# Tuning a minibinder against a DUF4136 protein

The target is a DUF4136 domain-containing protein from Flavobacteriaceae.

Target sequence: MKRLFAFASFIFLMLLTSCGGPKAYFDYDQNISFNQFQSFNFYPEMDSGLNQLDEERLKKALTVKLQEEGYTLTEIPDFKINFYTEIFKKQNNNTIGIGVGGGAGAVGGGVSSGVPLGTSKVYMSVTLEFANAIDNELYWQAVVEHKIKENATPEERMLFFTEIVNEALENYPPEE

Starting binder: SEREYRIRVLREYLELIEKWLRRAERKLKKEGPISEKAREFYLMMKRKYEERYAKFAKELEELL

Computed backbone of the complex, before any changes:
């Protein structure tokens, strides 16, 4: 019984080391106190690159997560949230050039796709920005890349944005 | 009006980007050596923000 339990514990630990989820990159202002930011809202009329339904899904995911962490949505916030997105393709974790949206992280502009079918994966890059509402200055940002599921249901699209938000906010506020 | 509101929104976005670009340029030039990974991140983000700045600036010009 102890050998079976030890073996099961080892397998469980290996599952915890999975590396297939979204990837995030962060930058932030090291000279501020993050506890001054307790209430939030969104910048108006965002040019997010998302259709209206997906933009609302991302807003909802952000709102739910931030409220769970104790932040308050208000009309006169401490910080404002902006986001924008880009689509790009990868082949076996190598970024390949496609003509999907200007400025994609894969390859700059205009590169035609000559990639064989069935080996390319489509990703969304979400840039998330928190700015001080008083002086309009960015103090924290994250870039999250996540694989897109083709023909996702509304529920799967909601889960997709929830996973992006969870990854982005895992380290917000940053440690001292 | 809607036009006047959009003008204010665009100016807010342009200011946000401009402040970030100023800070990024300072980090690339004056704060001593940075890691290659950090440099690549700032160059990537700088390119993204320059593109967005140009887009918003063009829209603003058309509204003025």
């Amino acid at each position: 019984m102890k050998r079976l339990f030890a073996f099961a514990s080892f397998i469980f630990l290996m599952l915890l080391t999975s590396c297939g989820g979204p990837k995030a990159y962060f930058d932030y202002d090291q000279n501020i106190s993050f506890n001054q930011f307790q209430s939030f809202n969104f910048y108006p009329e965002m040019d997010s690159g998302l259709n209206q339904l997906d933009e609302e899904r991302l807003k909802k995911a952000l709102t739910v997560k931030l409220q769970e962490e104790g932040y308050t949505l208000t009309e006169i916030p401490d910080f404002k949230i902006n986001f924008y997105t880009e689509i790009f393709k990868k082949q076996n974790n190598n970024t390949i050039g496609i003509g999907v949206g200007g400025g994609a992280g894969a390859v700059g502009g205009g590169v035609s796709s000559g990639v064989p079918l069935g080996t390319s994966k489509v990703y969304m890059s979400v840039t998330l920005e928190f700015a001080n509402a008083i002086d309009n200055e960015l103090y924290w940002q994250a870039v999250v890349e996540h694989k897109i599921k083709e023909n996702a249901t509304p529920e799967e699209r909601m889960l997709f944005f929830t996973e992006i938000v969870n990854e982005a906010l895992e380290n917000y506020p940053p440690e001292e | 009006s809607e036009r006047e509101y959009r003008i204010r929104v665009l100016r807010e976005y342009l200011e946000l980007i401009e402040k970030w670009l100023r800070r990024a340029e300072r980090k690339l030039k004056k704060e001593g050596p940075i890691s290659e990974k950090a440099r690549e991140f700032y160059l990537m983000m700088k390119r993204k923000y320059e593109e967005r700045y140009a887009k918003f600036a063009k829209e603003l010009e058309e509204l003025l």

All structures and outcomes here are computed predictions, untested by experiment.

## Helix 1 and the target's loops

Bearing K19A, the binder is predicted to bind much less strongly. Its lysine hydrogen-bonds to the backbone of target D135 and rests against E137, whereas alanine only grazes that loop, probably for lack of reach.

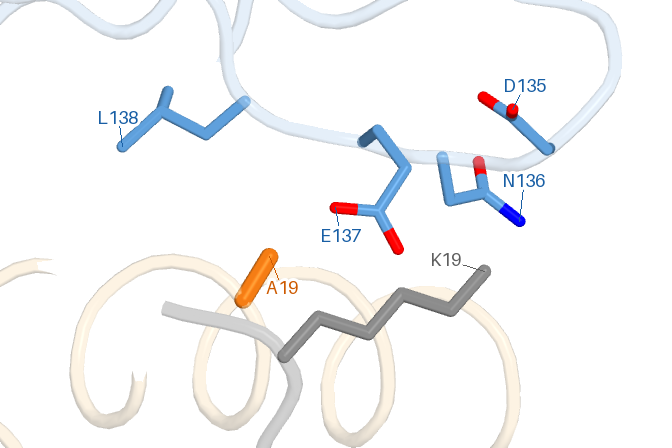
K19A beside target D135 to L138, with the old side chain gray, the new one orange and target residues blue. Only one of the repeated predictions is pictured each time, with dashes for its possible hydrogen bonds; the text follows the consensus of the predictions, so the two can differ.

Let's talk about Y13F+K37E+K48R+E61R. It badly hurts predicted binding. Phenylalanine lacks the hydroxyl that binder Y13 offers the backbone of target P44, but with four changes and no reliable pose, the cause stays open.

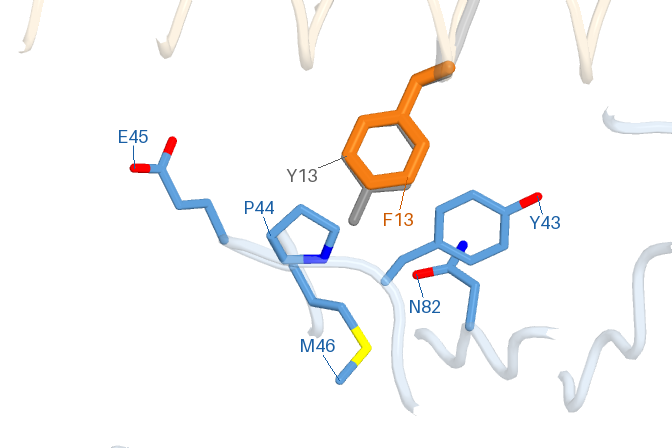
Y13F, overlaid on the earlier pose, near target Y43 and P44.

The predicted outcome of R6Y+E12K+Y42D+E51R is a large loss. No dependable pose emerges. Charge may contribute: binder R6 and E12 originally pair with target E45 and K80, and Y42D would put an acid beside target D27.

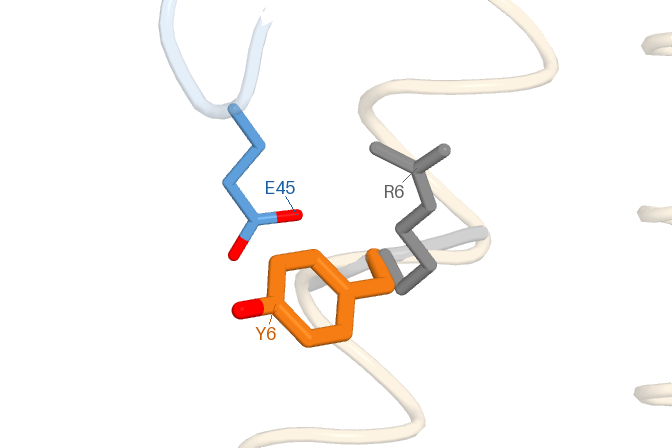
R6Y, overlaid on the earlier pose, near target E45.

V9Y+Y13M+K37W+R52I is expected to make a much looser binder than the current lead, still the starting design. It cannot be placed confidently. Three of the replaced residues touch the target, at Y43, P44, D47 and Y84, so no single change can be blamed.

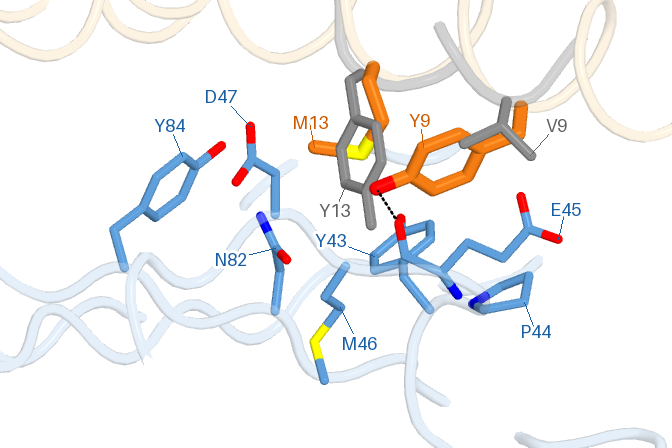
Y13M and V9Y beside target Y43 to D47.

With Y13N alone, the modelled binder grips far worse, and its placement is uncertain. Asparagine is probably too short to reproduce tyrosine's packing against target Y43 and its hydrogen bond to the P44 backbone.

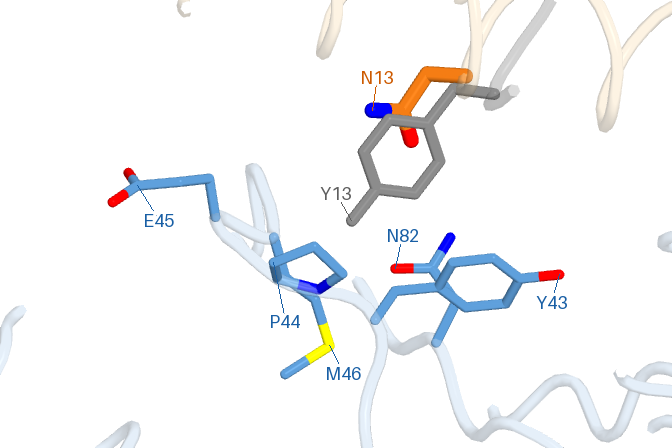
Y13N near target Y43, P44 and M46.

Bearing K19A+W20F+E31Y+I34N, the binder is predicted to bind much more weakly, with no trustworthy pose. K19A is already costly alone, and W20F also removes the ring nitrogen that hydrogen-bonds to target Q141.

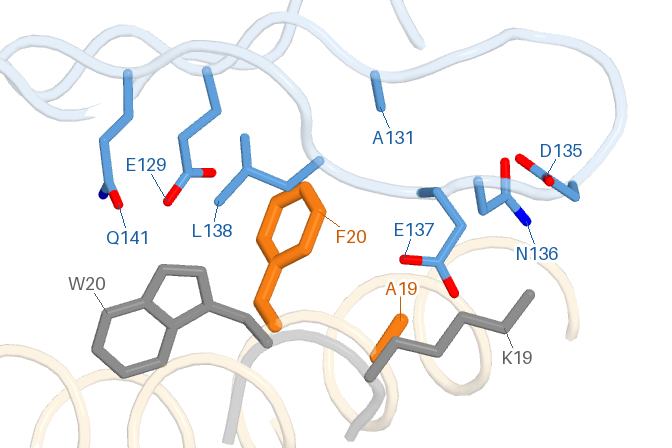
W20F and K19A near target D135, L138 and Q141.

Consider K19Y. It sharply hurts predicted binding. Tyrosine lies against target E137 and L138 but loses the bond to the D135 backbone. Since both a small and a bulky replacement fare poorly, this acidic loop seems to prefer lysine's flexible, positive side chain.

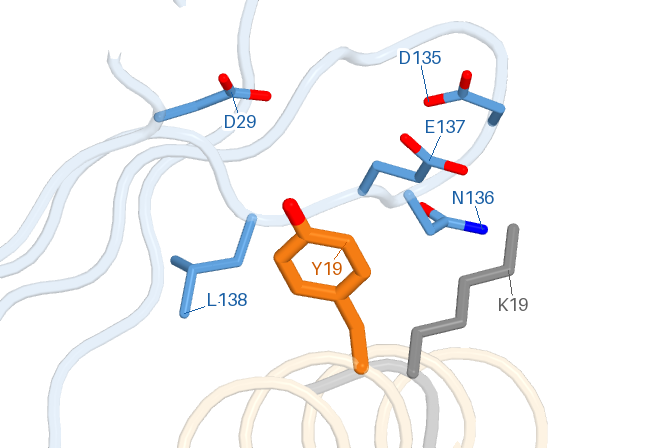
K19Y beside target D135, E137 and L138.

## Along both helices

The predicted outcome of A24Q is a large improvement, making this design the current lead. Neither residue touches the target steadily, so direct contacts don't explain it. Elsewhere, binder R6 gains a salt bridge to target D47, and binder Y13 and F41 reach target M46 and F26, respectively, while binder Y42 lets go of target D27.

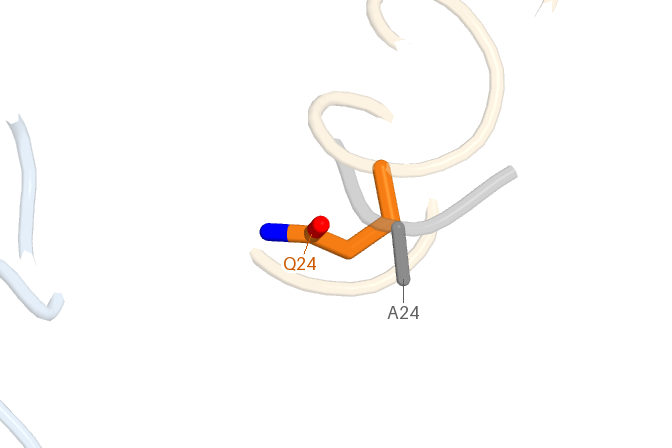
A24Q, with no target residue close enough to draw.

Added to the new lead, E51R is expected to make binding neither tighter nor looser, and is set aside. It turns a like-charge encounter with target E86 into a salt bridge, yet that sensible chemistry brings no clear gain.

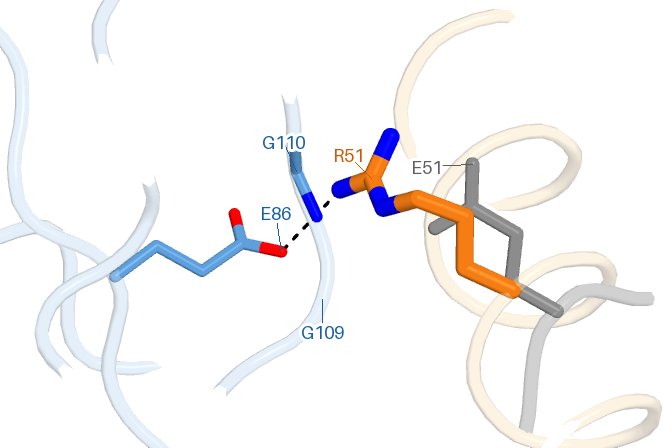
E51R near target E86, G109 and G110.

With R23Y, the modelled binder grips about the same, so the lead stands. Arginine's salt bridge to target E137 and bond to the L138 backbone give way to a hydrogen bond with D27 and packing against L138. The binder shifts, and the trade appears even.

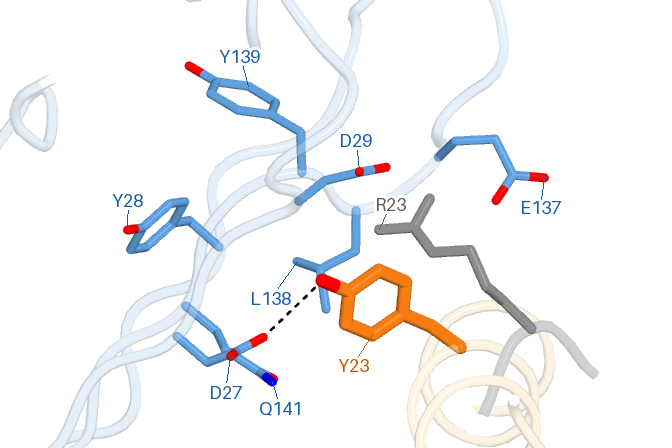
R23Y among target D27, E137 and L138.

Bearing E12R+L16F+R23Y+F41Y, the binder is predicted to bind far less strongly and finds no reliable pose. R23Y is tolerated alone, so suspicion falls on the charge reversal facing target K80, or on the added bulk near target Y43 and Y25.

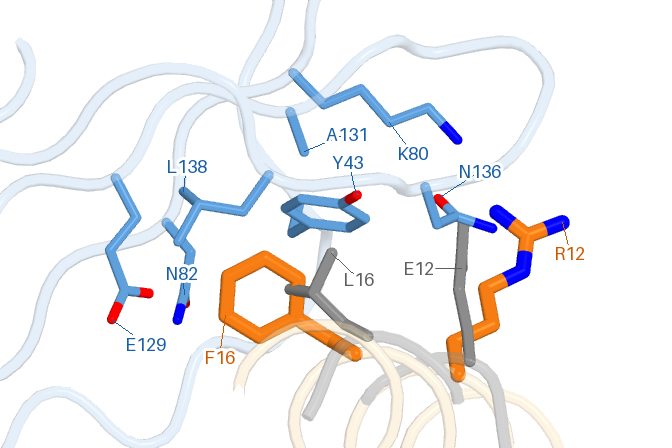
L16F and E12R near target Y43, K80 and N136.

Let's talk about Y5L+R6V+Y13W+K27H. It hurts predicted binding. Tryptophan keeps the packing against target Y43 and M46, but binder positions 5 and 6 lose their hold on target P44, E45 and D47 as the pose moves. Those losses may outweigh anything the larger ring offers.

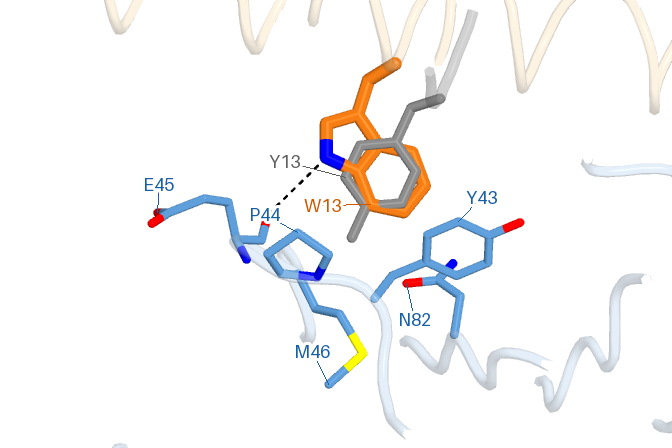
Y13W near target Y43, M46 and N82.

The predicted outcome of Y13R is a loss. Arginine bonds to the backbone of target P44 and E45 and pairs with D47, but gives up tyrosine's packing against Y43 and M46. In this setting, the polar contacts apparently don't make up for the ring.

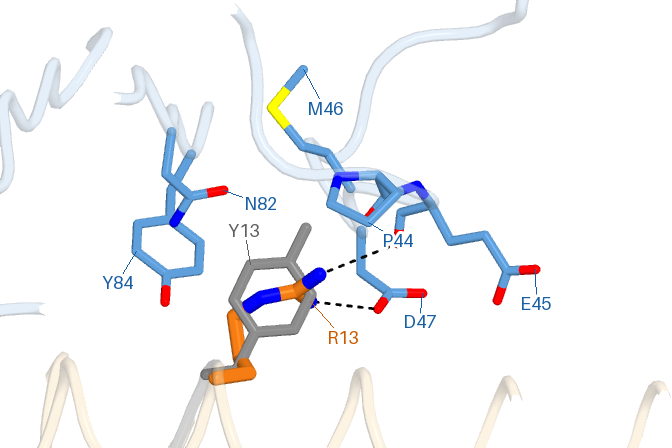
Y13R near target P44, E45 and D47, with the old binder overlaid on the new pose.

Y13R+R23Y+E31Y+E51R is expected to make a tighter binder, and all four changes join A24Q in the current lead. In a shifted pose, binder R13 pairs with target D47, binder Y23 hydrogen-bonds to target D27, and binder R51 pairs with target E86. Binder Y31, replacing a glutamate with no steady contact, lies against target Y28 and hydrogen-bonds to D29.

The other three changes bring no gain singly, so E31Y is tempting to credit. It is not tested alone, however, and the benefit may depend on the combination.

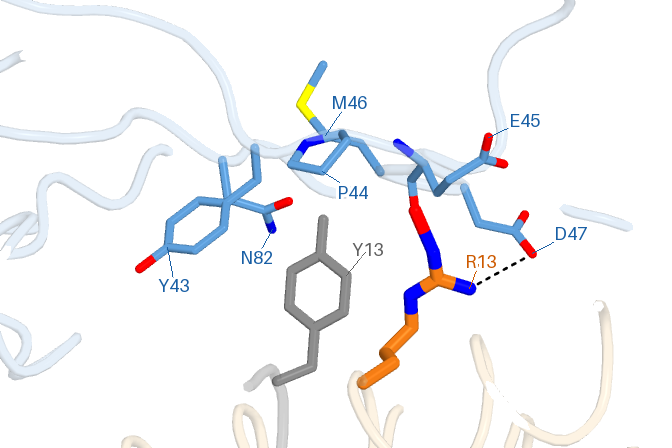
Y13R beside target E45, M46 and D47.

## Helix 2 and the flanking contacts

With Y5W+L16Q+F41H+R52T, the modelled binder grips far worse. As the pose shifts, binder position 41 loses its packing against target Y25, F26 and D27, and binder position 52 trades target Y84 and a salt bridge with E129 for D47. Binder position 5 also loses its bond to target E45. Any of these could contribute.

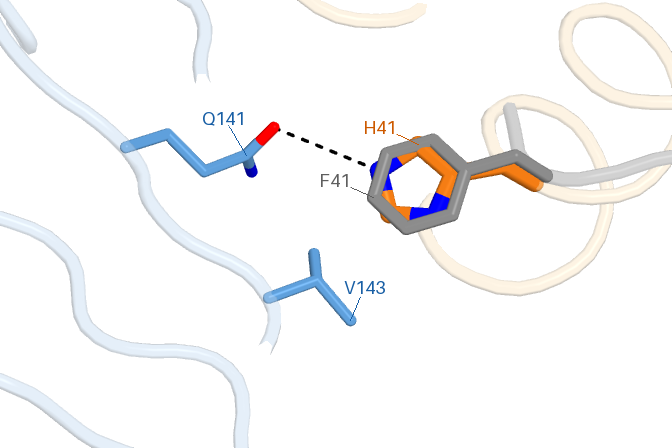
F41H near target Q141 and V143, with the old binder overlaid on the new pose.

Bearing K19A+Q24S+F41Q+K55L, the binder is predicted to bind much less strongly, with no convincing placement. All four replaced residues touch the target in the lead, including binder Q24, which now hydrogen-bonds to target Q141. K19A, damaging earlier, is one suspect.

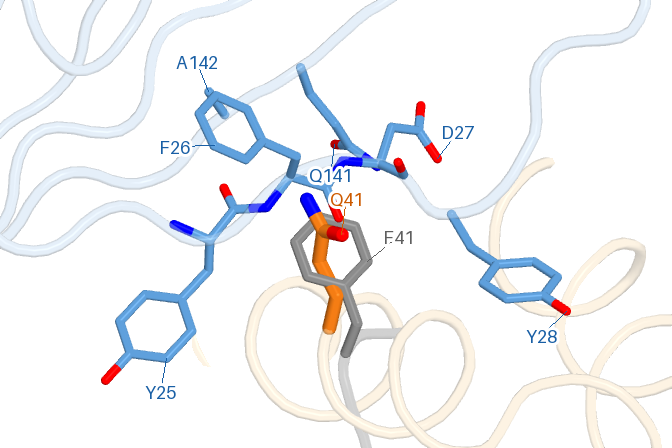
F41Q, overlaid on the earlier pose, near target Y25, F26 and Q141.

Consider Y42R. It hurts predicted binding. Arginine forms a salt bridge with target D27, but tyrosine both packs against and hydrogen-bonds to D27 and Y28. A matching charge seems to be worth less here than that broader fit.

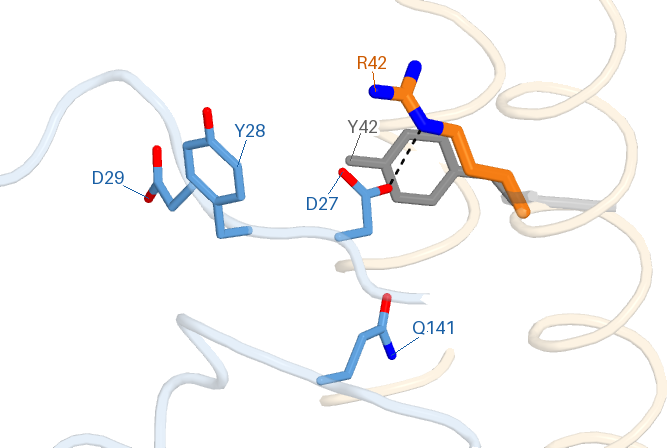
Y42R beside target D27, Y28 and D29.

The predicted outcome of R13A is essentially no change, and the lead keeps arginine. Alanine gives up the contacts with target E45 and D47 at little apparent cost. Position 13, so sensitive earlier, may matter less now that the binder has other footholds.

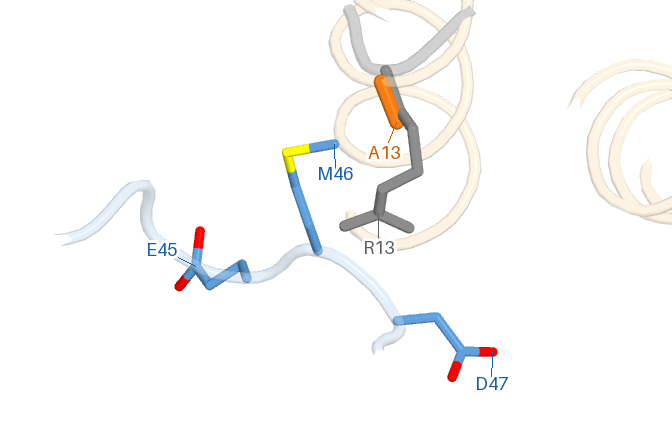
R13A near target E45, M46 and D47.

F41V is expected to make a much looser binder than the current lead. Phenylalanine spans target Y25, F26, D27 and Q141, while valine reaches only Y25 and the binder shifts. Being hydrophobic is apparently not enough without the ring's breadth.

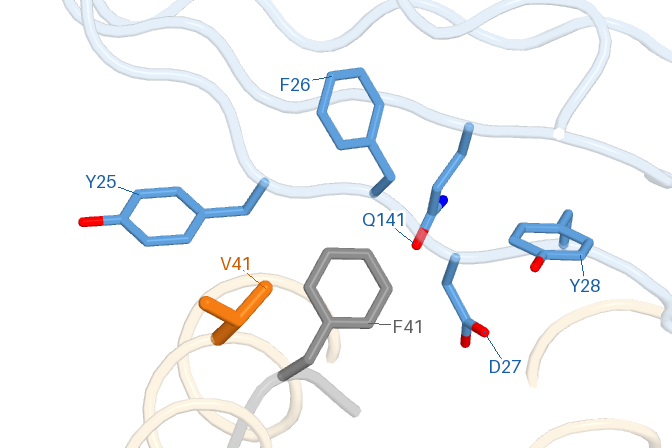
F41V near target Y25, F26, D27 and Q141.

## The whole interface

The best design overall carries Y13R+R23Y+A24Q+E31Y+E51R. It has a confidently modelled interface and is predicted to bind far better than the start.

Final binder: SEREYRIRVLRERLELIEKWLRYQERKLKKYGPISEKAREFYLMMKRKYERRYAKFAKELEELL

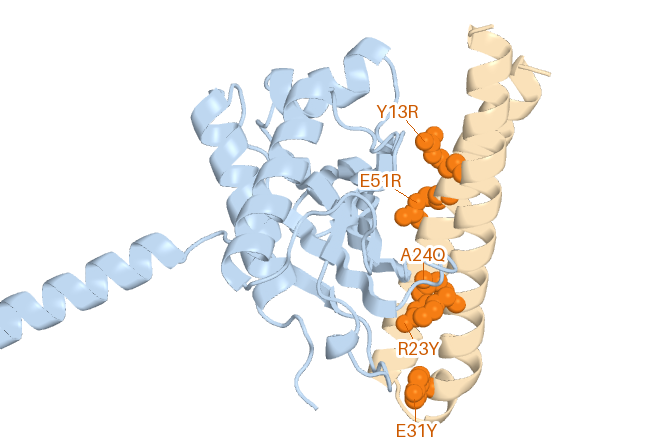
The final complex, with the target pale blue, the binder pale orange and side chains that differ from the start as orange spheres.

The predictions most clearly favor a broad aromatic ring at binder position 41, over target Y25 and F26, a tyrosine at 42, against target D27 and Y28, and a lysine at 19, beside the target's acidic D135 to E137 loop. They also strongly prefer glutamine to alanine at binder position 24, although that gain appears before any direct contact does.

Tyrosines at binder positions 23 and 31, facing target D27 to D29, are favored as a package with arginines at 13 and 51. Position 13 depends on context: tyrosine beats asparagine and arginine in the earlier leads, yet alanine does about as well as arginine in the final one.

The predictions argue against shrinking binder F41, removing the lysine at 19, or trading the well-packed Y42 for a salt bridge. In these designs, a single change that pairs a new arginine with a target acid is never enough to improve predicted binding.